Minibinder swaps against Moraxella alpha-ribazole phosphatase

The starting design is a 65-residue minibinder that lays one strand along a strand near the target's C-terminus and rests hydrophobic side chains on the neighbouring helices. The target is alpha-ribazole phosphatase from Moraxella, possibly just one domain of it. All structures and binding effects here are computed predictions, not measurements.

Target sequence: MQRLYFIRHGESLANAGGTPLPNADIPLTEKGHTQAKNRLTHWQQLGIRPSHIYHSAMLRTQQTALPFCQYYDMTASTLDLLDELNTLAFDAIEDISVDAHRLMNANWWQTVGLDDRHGVGADSFGEFMGRVDTFIGRIDDFADNTLFFGHGIWLGLLAYRLMNLPVRDNADIRRFRAFQTAMPMHNTVLYRLDVADDAKSLVWIAQP

Starting binder sequence: MVVVEIQDKKTGEIVEKQEPDEKEKKIAKLQIRIPKKPIDLKGKYLLVIINPDDPEKRKEVKIDL

Backbone model:
Amino acid sequence: MQRLYFIRHGESLANAGGTPLPNADIPLTEKGHTQAKNRLTHWQQLGIRPSHIYHSAMLRTQQTALPFCQYYDMTASTLDLLDELNTLAFDAIEDISVDAHRLMNANWWQTVGLDDRHGVGADSFGEFMGRVDTFIGRIDDFADNTLFFGHGIWLGLLAYRLMNLPVRDNADIRRFRAFQTAMPMHNTVLYRLDVADDAKSLVWIAQP
Amino acid sequence: MVVVEIQDKKTGEIVEKQEPDEKEKKIAKLQIRIPKKPIDLKGKYLLVIINPDDPEKRKEVKIDL
Repeated sequence: MQRLYFIRHGESLANAGGTPLPNADIPLTEKGHTQAKNRLTHWQQLGIRPSHIYHSAMLRTQQTALPFCQYYDMTASTLDLLDELNTLAFDAIEDISVDAHRLMNANWWQTVGLDDRHGVGADSFGEFMGRVDTFIGRIDDFADNTLFFGHGIWLGLLAYRLMNLPVRDNADIRRFRAFQTAMPMHNTVLYRLDVADDAKSLVWIAQP
Repeated sequence: MVVVEIQDKKTGEIVEKQEPDEKEKKIAKLQIRIPKKPIDLKGKYLLVIINPDDPEKRKEVKIDL
């Protein structure tokens, strides 16, 4: 039995509607830091020492992992495969209102093709899916009780692709988005992927 | 508990249903059972998310695959 744990980063400035920043530089809010500490308290009650800690290249996942690293006296490794989908080029969102940004992002989901890229620094959905599919191909390489600090859309796509559901075009992307938005994904949500010889399952572990 | 299932569109049969272990029921709020074999979609299946306790989300979401 192999168990892999995933924690979504705490509330970020972007989640709170703050000033736009390049995606990698978006920090946690004060509430986000509190959420990370609260998740650590819950994690301690599970009685599990992580064997390794990974975070994405994004500041917000590093900051969420920090209380765990300090408590266990561990150094986390960066795993770029965990990086969140970056839909819009920063130069297009830098100087627009919060409402204009939300509308632009909504339109992206409604129109994007698999290989379309919004602009410099943005992902295509295909590149994003490539990161997730690469992670899936490497699942057996991670130690039991490995802890990953990552992102909501990424974790939704992990679940979607583990179920062998295809993403070939915009219609499939919209199907995925409908699934992903229905999946519980609050800040610091904890999921466990259980891997046995002939079975896999993804489990949302609720905080009491 | 949140449930995620793949259902045959015609019969309602749940692909690879298994009962949750009693230990898991105490801590898990969602369990997604991952199919052992790829599913031939061809418009025959629904992806269904059932979230009965979330007042801010639809209690049941159905997605044509």

Residues numbered up to 65 below are the binder's, and those from 159 upward are the target's. The binder's K29, L30, I32 and I34 make backbone hydrogen bonds with the target's W204, L202 and K200. Beside this strand pairing, the binder's L47, I49, V61 and I63 cover a largely nonpolar patch around the target's M163, F179 and A182. Each mutant is built on, and compared with, the template, meaning the best design so far.

The first mutant is K57->L, at a loop lysine with no lasting target contact. The predicted result is impaired binding. The mutant cannot be placed on the target with confidence, and the contacts do not explain why. An exposed loop may simply prefer a charged side chain to a greasy one.

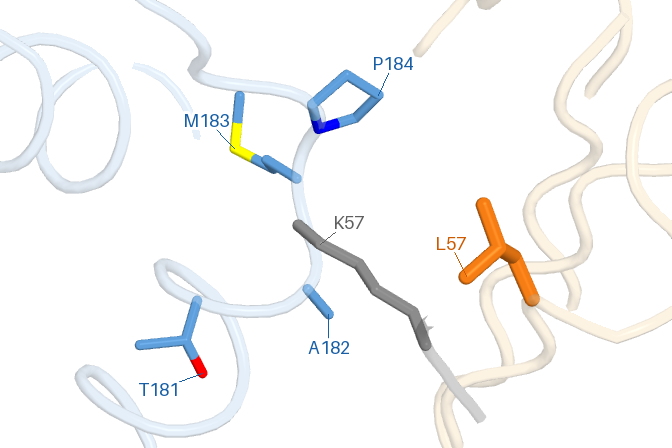
K57->L near the target's T181, A182, M183 and P184, with the old side chain in gray, the new one in orange and target residues in blue. The close-ups each come from a single predicted structure, whose polar contacts are dashed; some don't hold up in repeat predictions, and the text doesn't count them.

V61->A shortens a strand residue that rests on the target's A182. In the model, the swap seems to make little difference. Alanine only grazes A178 and A182, while small contacts come and go elsewhere, so the valine's extra bulk probably contributes little.

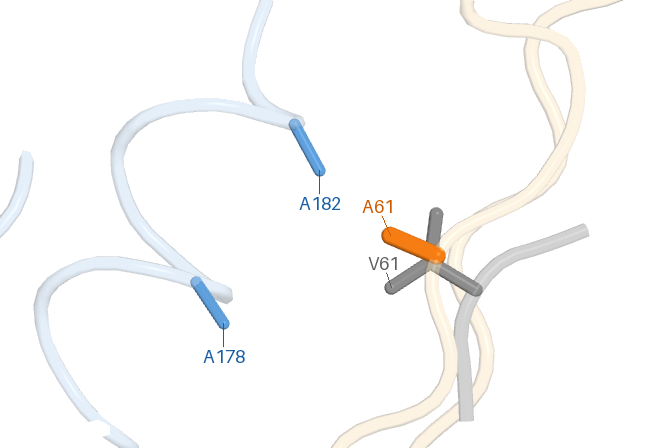
V61->A beside the target's A178 and A182.

I32->P falls in the middle of the pairing strand, where isoleucine lies against M163 and L202 and shares a backbone hydrogen bond with L202. With proline in place, the target is predicted to be engaged far worse than by the template. No reliable binding mode emerges. Proline has no backbone NH to donate and fits poorly within a strand, so it likely breaks the pairing.

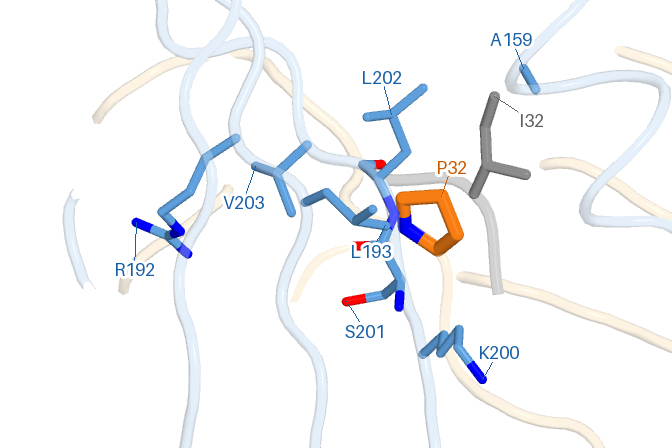
I32->P laid onto the earlier design's pose, with target residues including A159, S201, L202 and V203.

I34->D replaces a side chain that contacts L162, K200 and S201, on a residue whose backbone bonds to K200. By the prediction, this binder may well hold the target less avidly. Its position is uncertain. A plausible cause is the cost of stripping water from a carboxylate next to the nonpolar L162 and M163.

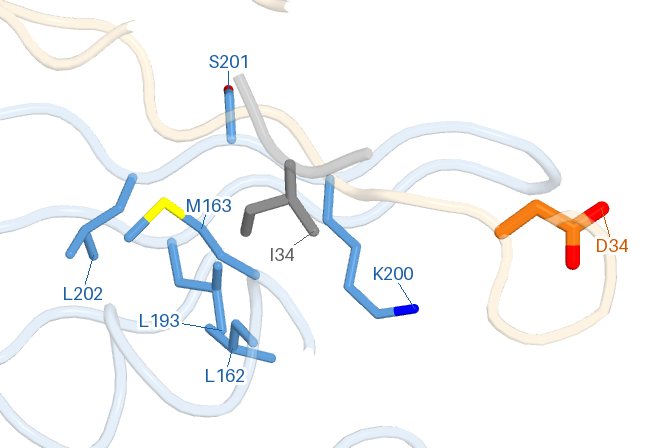
I34->D laid onto the earlier design's pose, near the target's L162, M163, K200 and S201.

A28->W enlarges a loop residue just ahead of the pairing strand, where alanine brushes V203 and W204. Here, predicted binding gets worse. The model finds no convincing arrangement for the complex, perhaps because the indole is too large to sit so close to the target's strand.

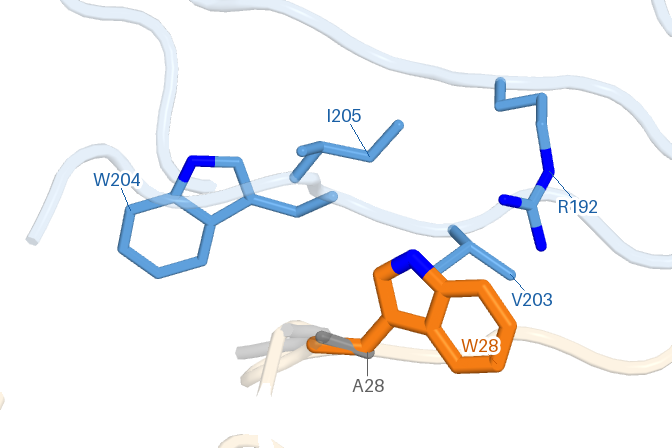
A28->W near the target's R192, V203, W204 and I205.

K57->S puts a small polar residue in place of the loop lysine, which has no steady partner on the target. Impaired binding is expected to follow. The placement is again unreliable. Since serine and leucine both fare worse, greasiness alone cannot be the reason; lysine's charge or its effect on the loop may matter, though the contacts do not show how.

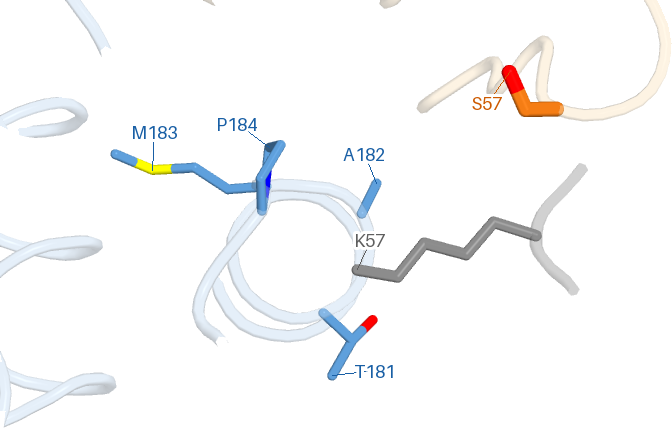
K57->S laid onto the earlier design's pose, near the target's T181 through P184.

R33->E reverses a charge on the pairing strand, where arginine only skims K200 and S201. The swap seems to hurt computed binding. The mutant has no well-defined position on the target. A glutamate near K200 might look attractive, but the arginine apparently supplies something that its light contacts do not reveal.

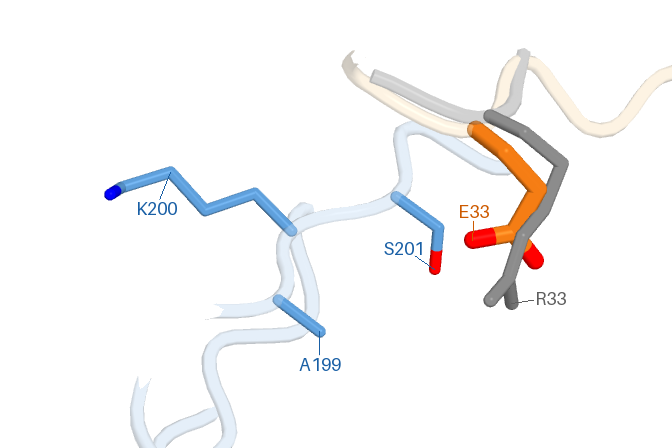
R33->E beside the target's A199, K200 and S201.

Q31->V changes a strand glutamine in faint contact with S201, L202 and V203. With valine there, the target is predicted to be engaged better, and this mutant becomes the template. V31 settles against V203. Beta-branched residues favor strand geometry, so valine probably steadies the pairing while giving V203 a nonpolar neighbour. The gain comes despite the loss of a salt bridge between the binder's E24 and the target's R192.

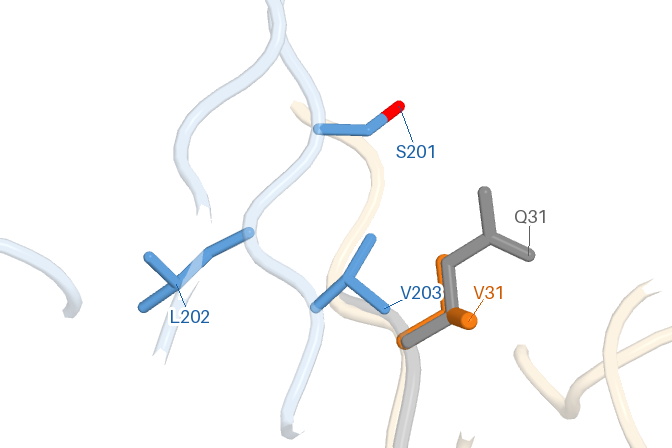
Q31->V facing the target's S201, L202 and V203.

I34->T alters the isoleucine that, in this template, leans on L162 and K200. The modelled binder may well grip the target more avidly, and the swap is carried forward. Threonine keeps the backbone bond to K200 and adds a hydrogen bond to the backbone of L162, while the binder's I32 picks up A159 and F179. A neutral hydroxyl can donate to a backbone carbonyl at the end of a helix, which a charged aspartate cannot, and this may explain their opposite outcomes.

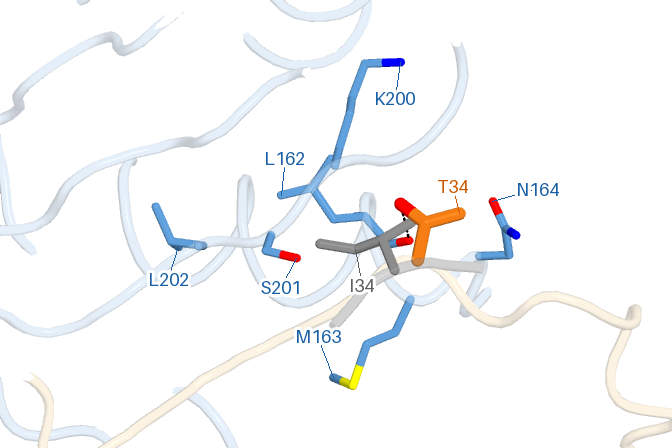
I34->T with target residues including L162, M163, N164 and K200.

T34->Y exchanges that threonine, with its bonds to L162 and K200, for a large aromatic residue. Predicted binding gets better, and this is the new template. Tyrosine hydrogen-bonds to the backbone of A159, nestles among A159, L162, M163, K200 and S201, and preserves the strand pairing. It takes over contacts with A159 and M163 from the binder's I32. The likely advantage is that one side chain now offers both a hydroxyl and a broad nonpolar face.

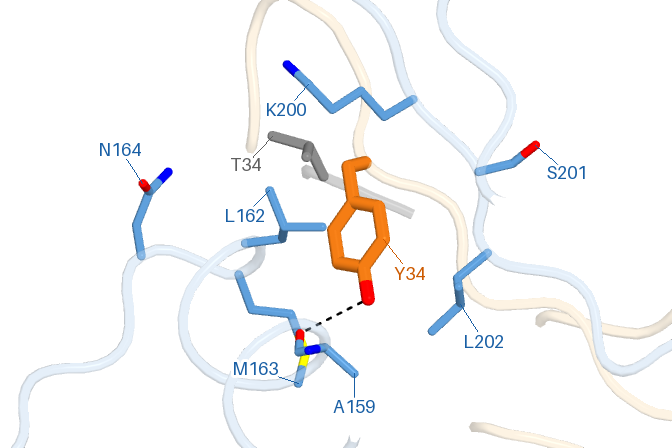
T34->Y among target residues including A159, L162, M163, K200 and S201.

R33->Q removes the charge from the arginine that lightly touches K200 and S201. What follows in the prediction is a large impairment. Glutamine skims the same residues, I32 loses F179, and E24 regains its salt bridge to R192 while also approaching the like-charged D194. These shifts hardly account for so large a drop.

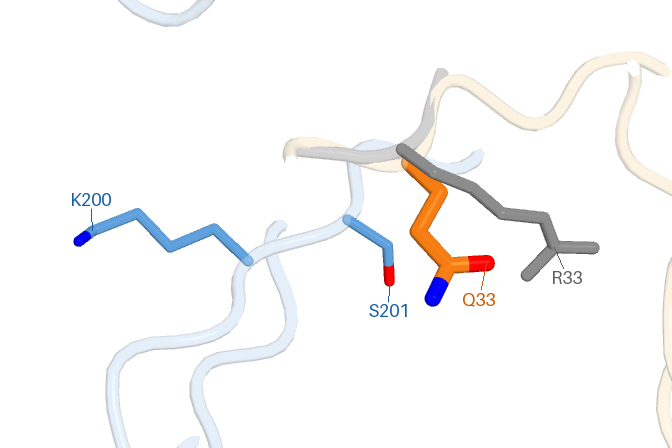
R33->Q beside the target's K200 and S201.

R33->F tries an aromatic ring at the same arginine, with its slight hold on K200 and S201. The swap seems to hurt predicted binding. Phenylalanine makes firmer contact with S201, but I32 again loses F179. Acidic, neutral and aromatic replacements all fall short, which suggests that the positive charge is useful, possibly within the binder itself.

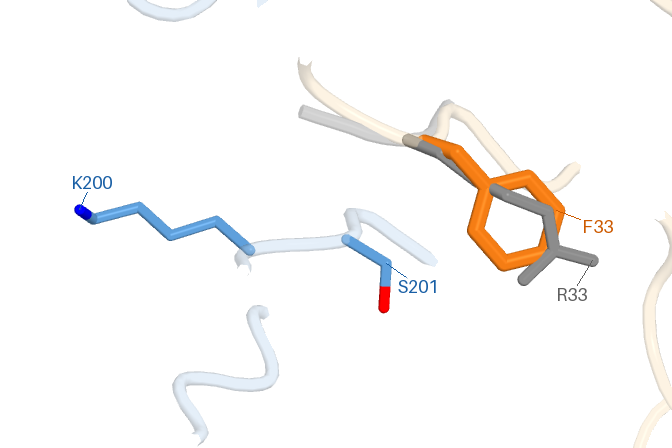
R33->F beside the target's K200 and S201.

L30->Q changes a strand leucine that lies against P184 and W204 and pairs with the W204 backbone. With glutamine in place, the target is expected to be engaged far worse than by the template. Q30 stays on W204 and gains a hydrogen bond to Y191, but loses P184. The binder's L47 and I49 also leave F179, which L46 and V48 now touch instead. The new bond probably cannot repay the loss of a hydrophobic anchor and the rearrangement around it.

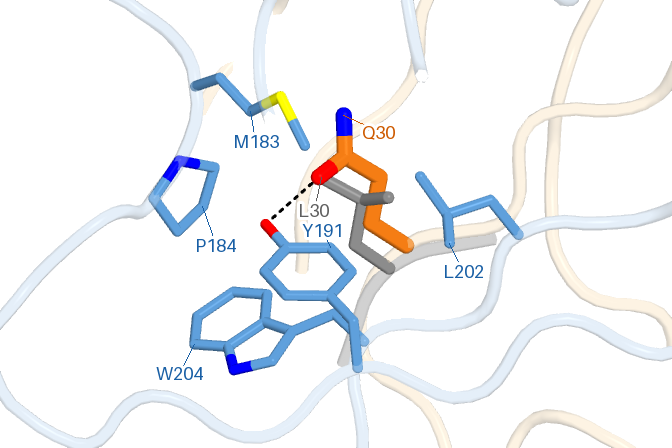
L30->Q among target residues including P184, Y191 and W204.

A28->I enlarges the loop alanine, which in this template grazes V203, W204 and A206. According to the model, the binder may well bind much as before, so the template stands. Isoleucine rests on V203 with no other contacts changing. This edge of the site appears to accept moderate bulk, unlike tryptophan, without rewarding it.

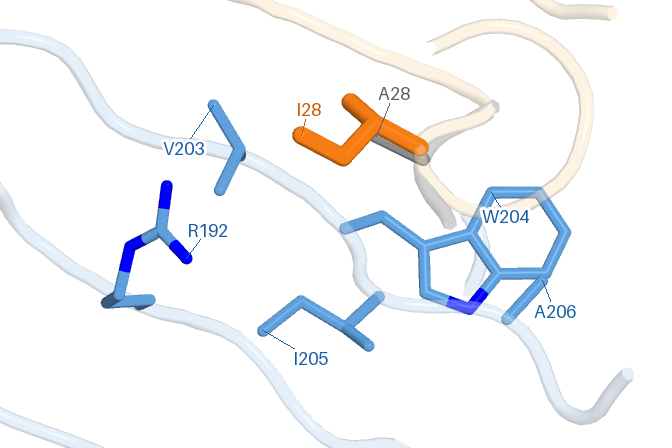
A28->I near target residues including V203, W204 and A206.

L47->E puts a charge on a strand residue that covers M163 and F179. Predicted binding stays about where it was, and the swap is not kept. Glutamate makes no lasting target contact, and the binder's I49 loses F179 and A182, but the neighbouring L46 takes up M163 and F179. That substitute leucine likely hides the cost, so the result does not show that the patch welcomes charge.

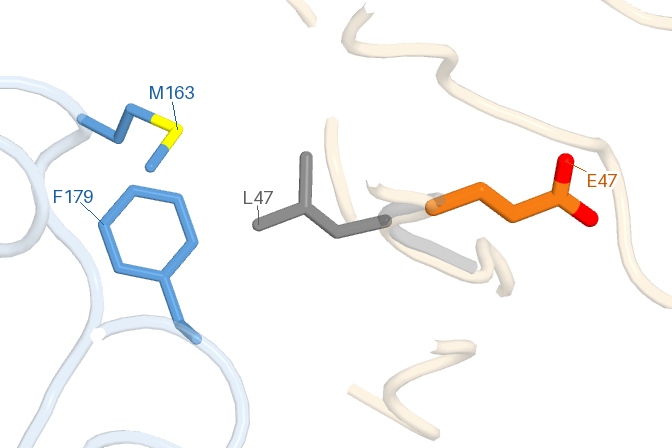
L47->E near the target's M163 and F179.

L41->E replaces a loop leucine that sits on M163 and L165. The computed consequence is impaired binding. Glutamate has no stable contact with the target, and Y34 loses its hydrogen bond to A159 along with its side-chain contacts to A159 and L162. The leucine probably both covers nonpolar surface and helps keep the tyrosine seated.

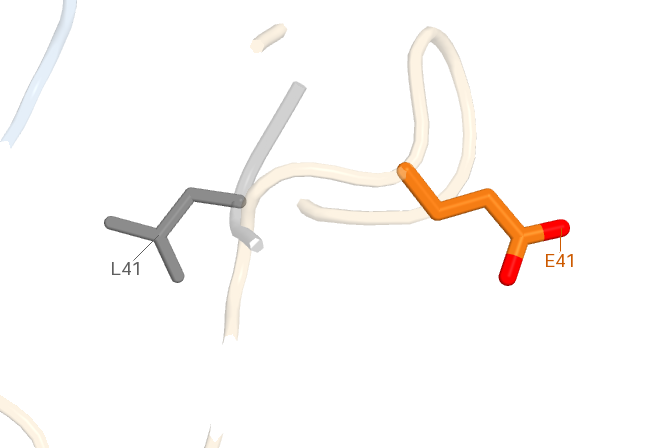
L41->E with the old binder laid onto the new pose, and no target residue close enough to be drawn.

The best design overall carries Q31->V + I34->Y, the latter reached by way of threonine. It is predicted to bind far better than the starting design, with a confidently modelled interface.

Final binder sequence: MVVVEIQDKKTGEIVEKQEPDEKEKKIAKLVIRYPKKPIDLKGKYLLVIINPDDPEKRKEVKIDL

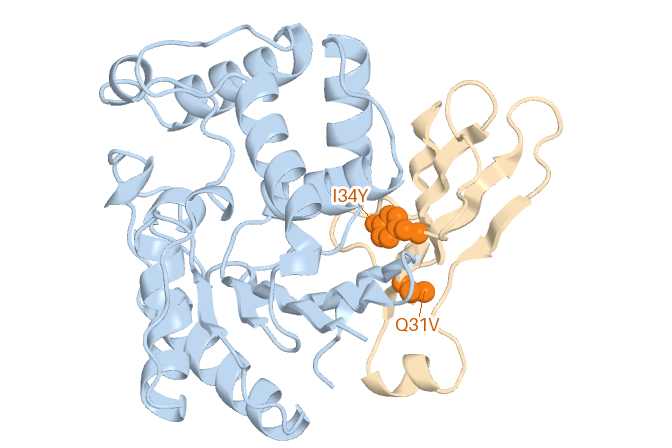
The final complex, with the target in pale blue, the binder in pale orange and the side chains that differ from the start as orange spheres.

The predictions favor a binder that pairs an unbroken strand with the target's K200 through W204. Along that strand they favor leucine at binder position 30 against P184 and W204, valine at 31 against V203, isoleucine at 32 near F179, and arginine at 33, for reasons the contacts leave open. Position 34 does best with tyrosine, which combines nonpolar contact around L162 and M163 with a hydrogen bond to the A159 backbone. Off the strand, they favor leucine at 41 over M163 and L165, lysine at 57, and apparently some hydrophobic cover for F179, whether from position 47 or a neighbour. Position 61 tolerates alanine, and position 28 tolerates isoleucine. They disfavor proline at 32, glutamine at 30, tryptophan at 28, acidic side chains at 34 or 41, and loss of the basic residues at 33 and 57.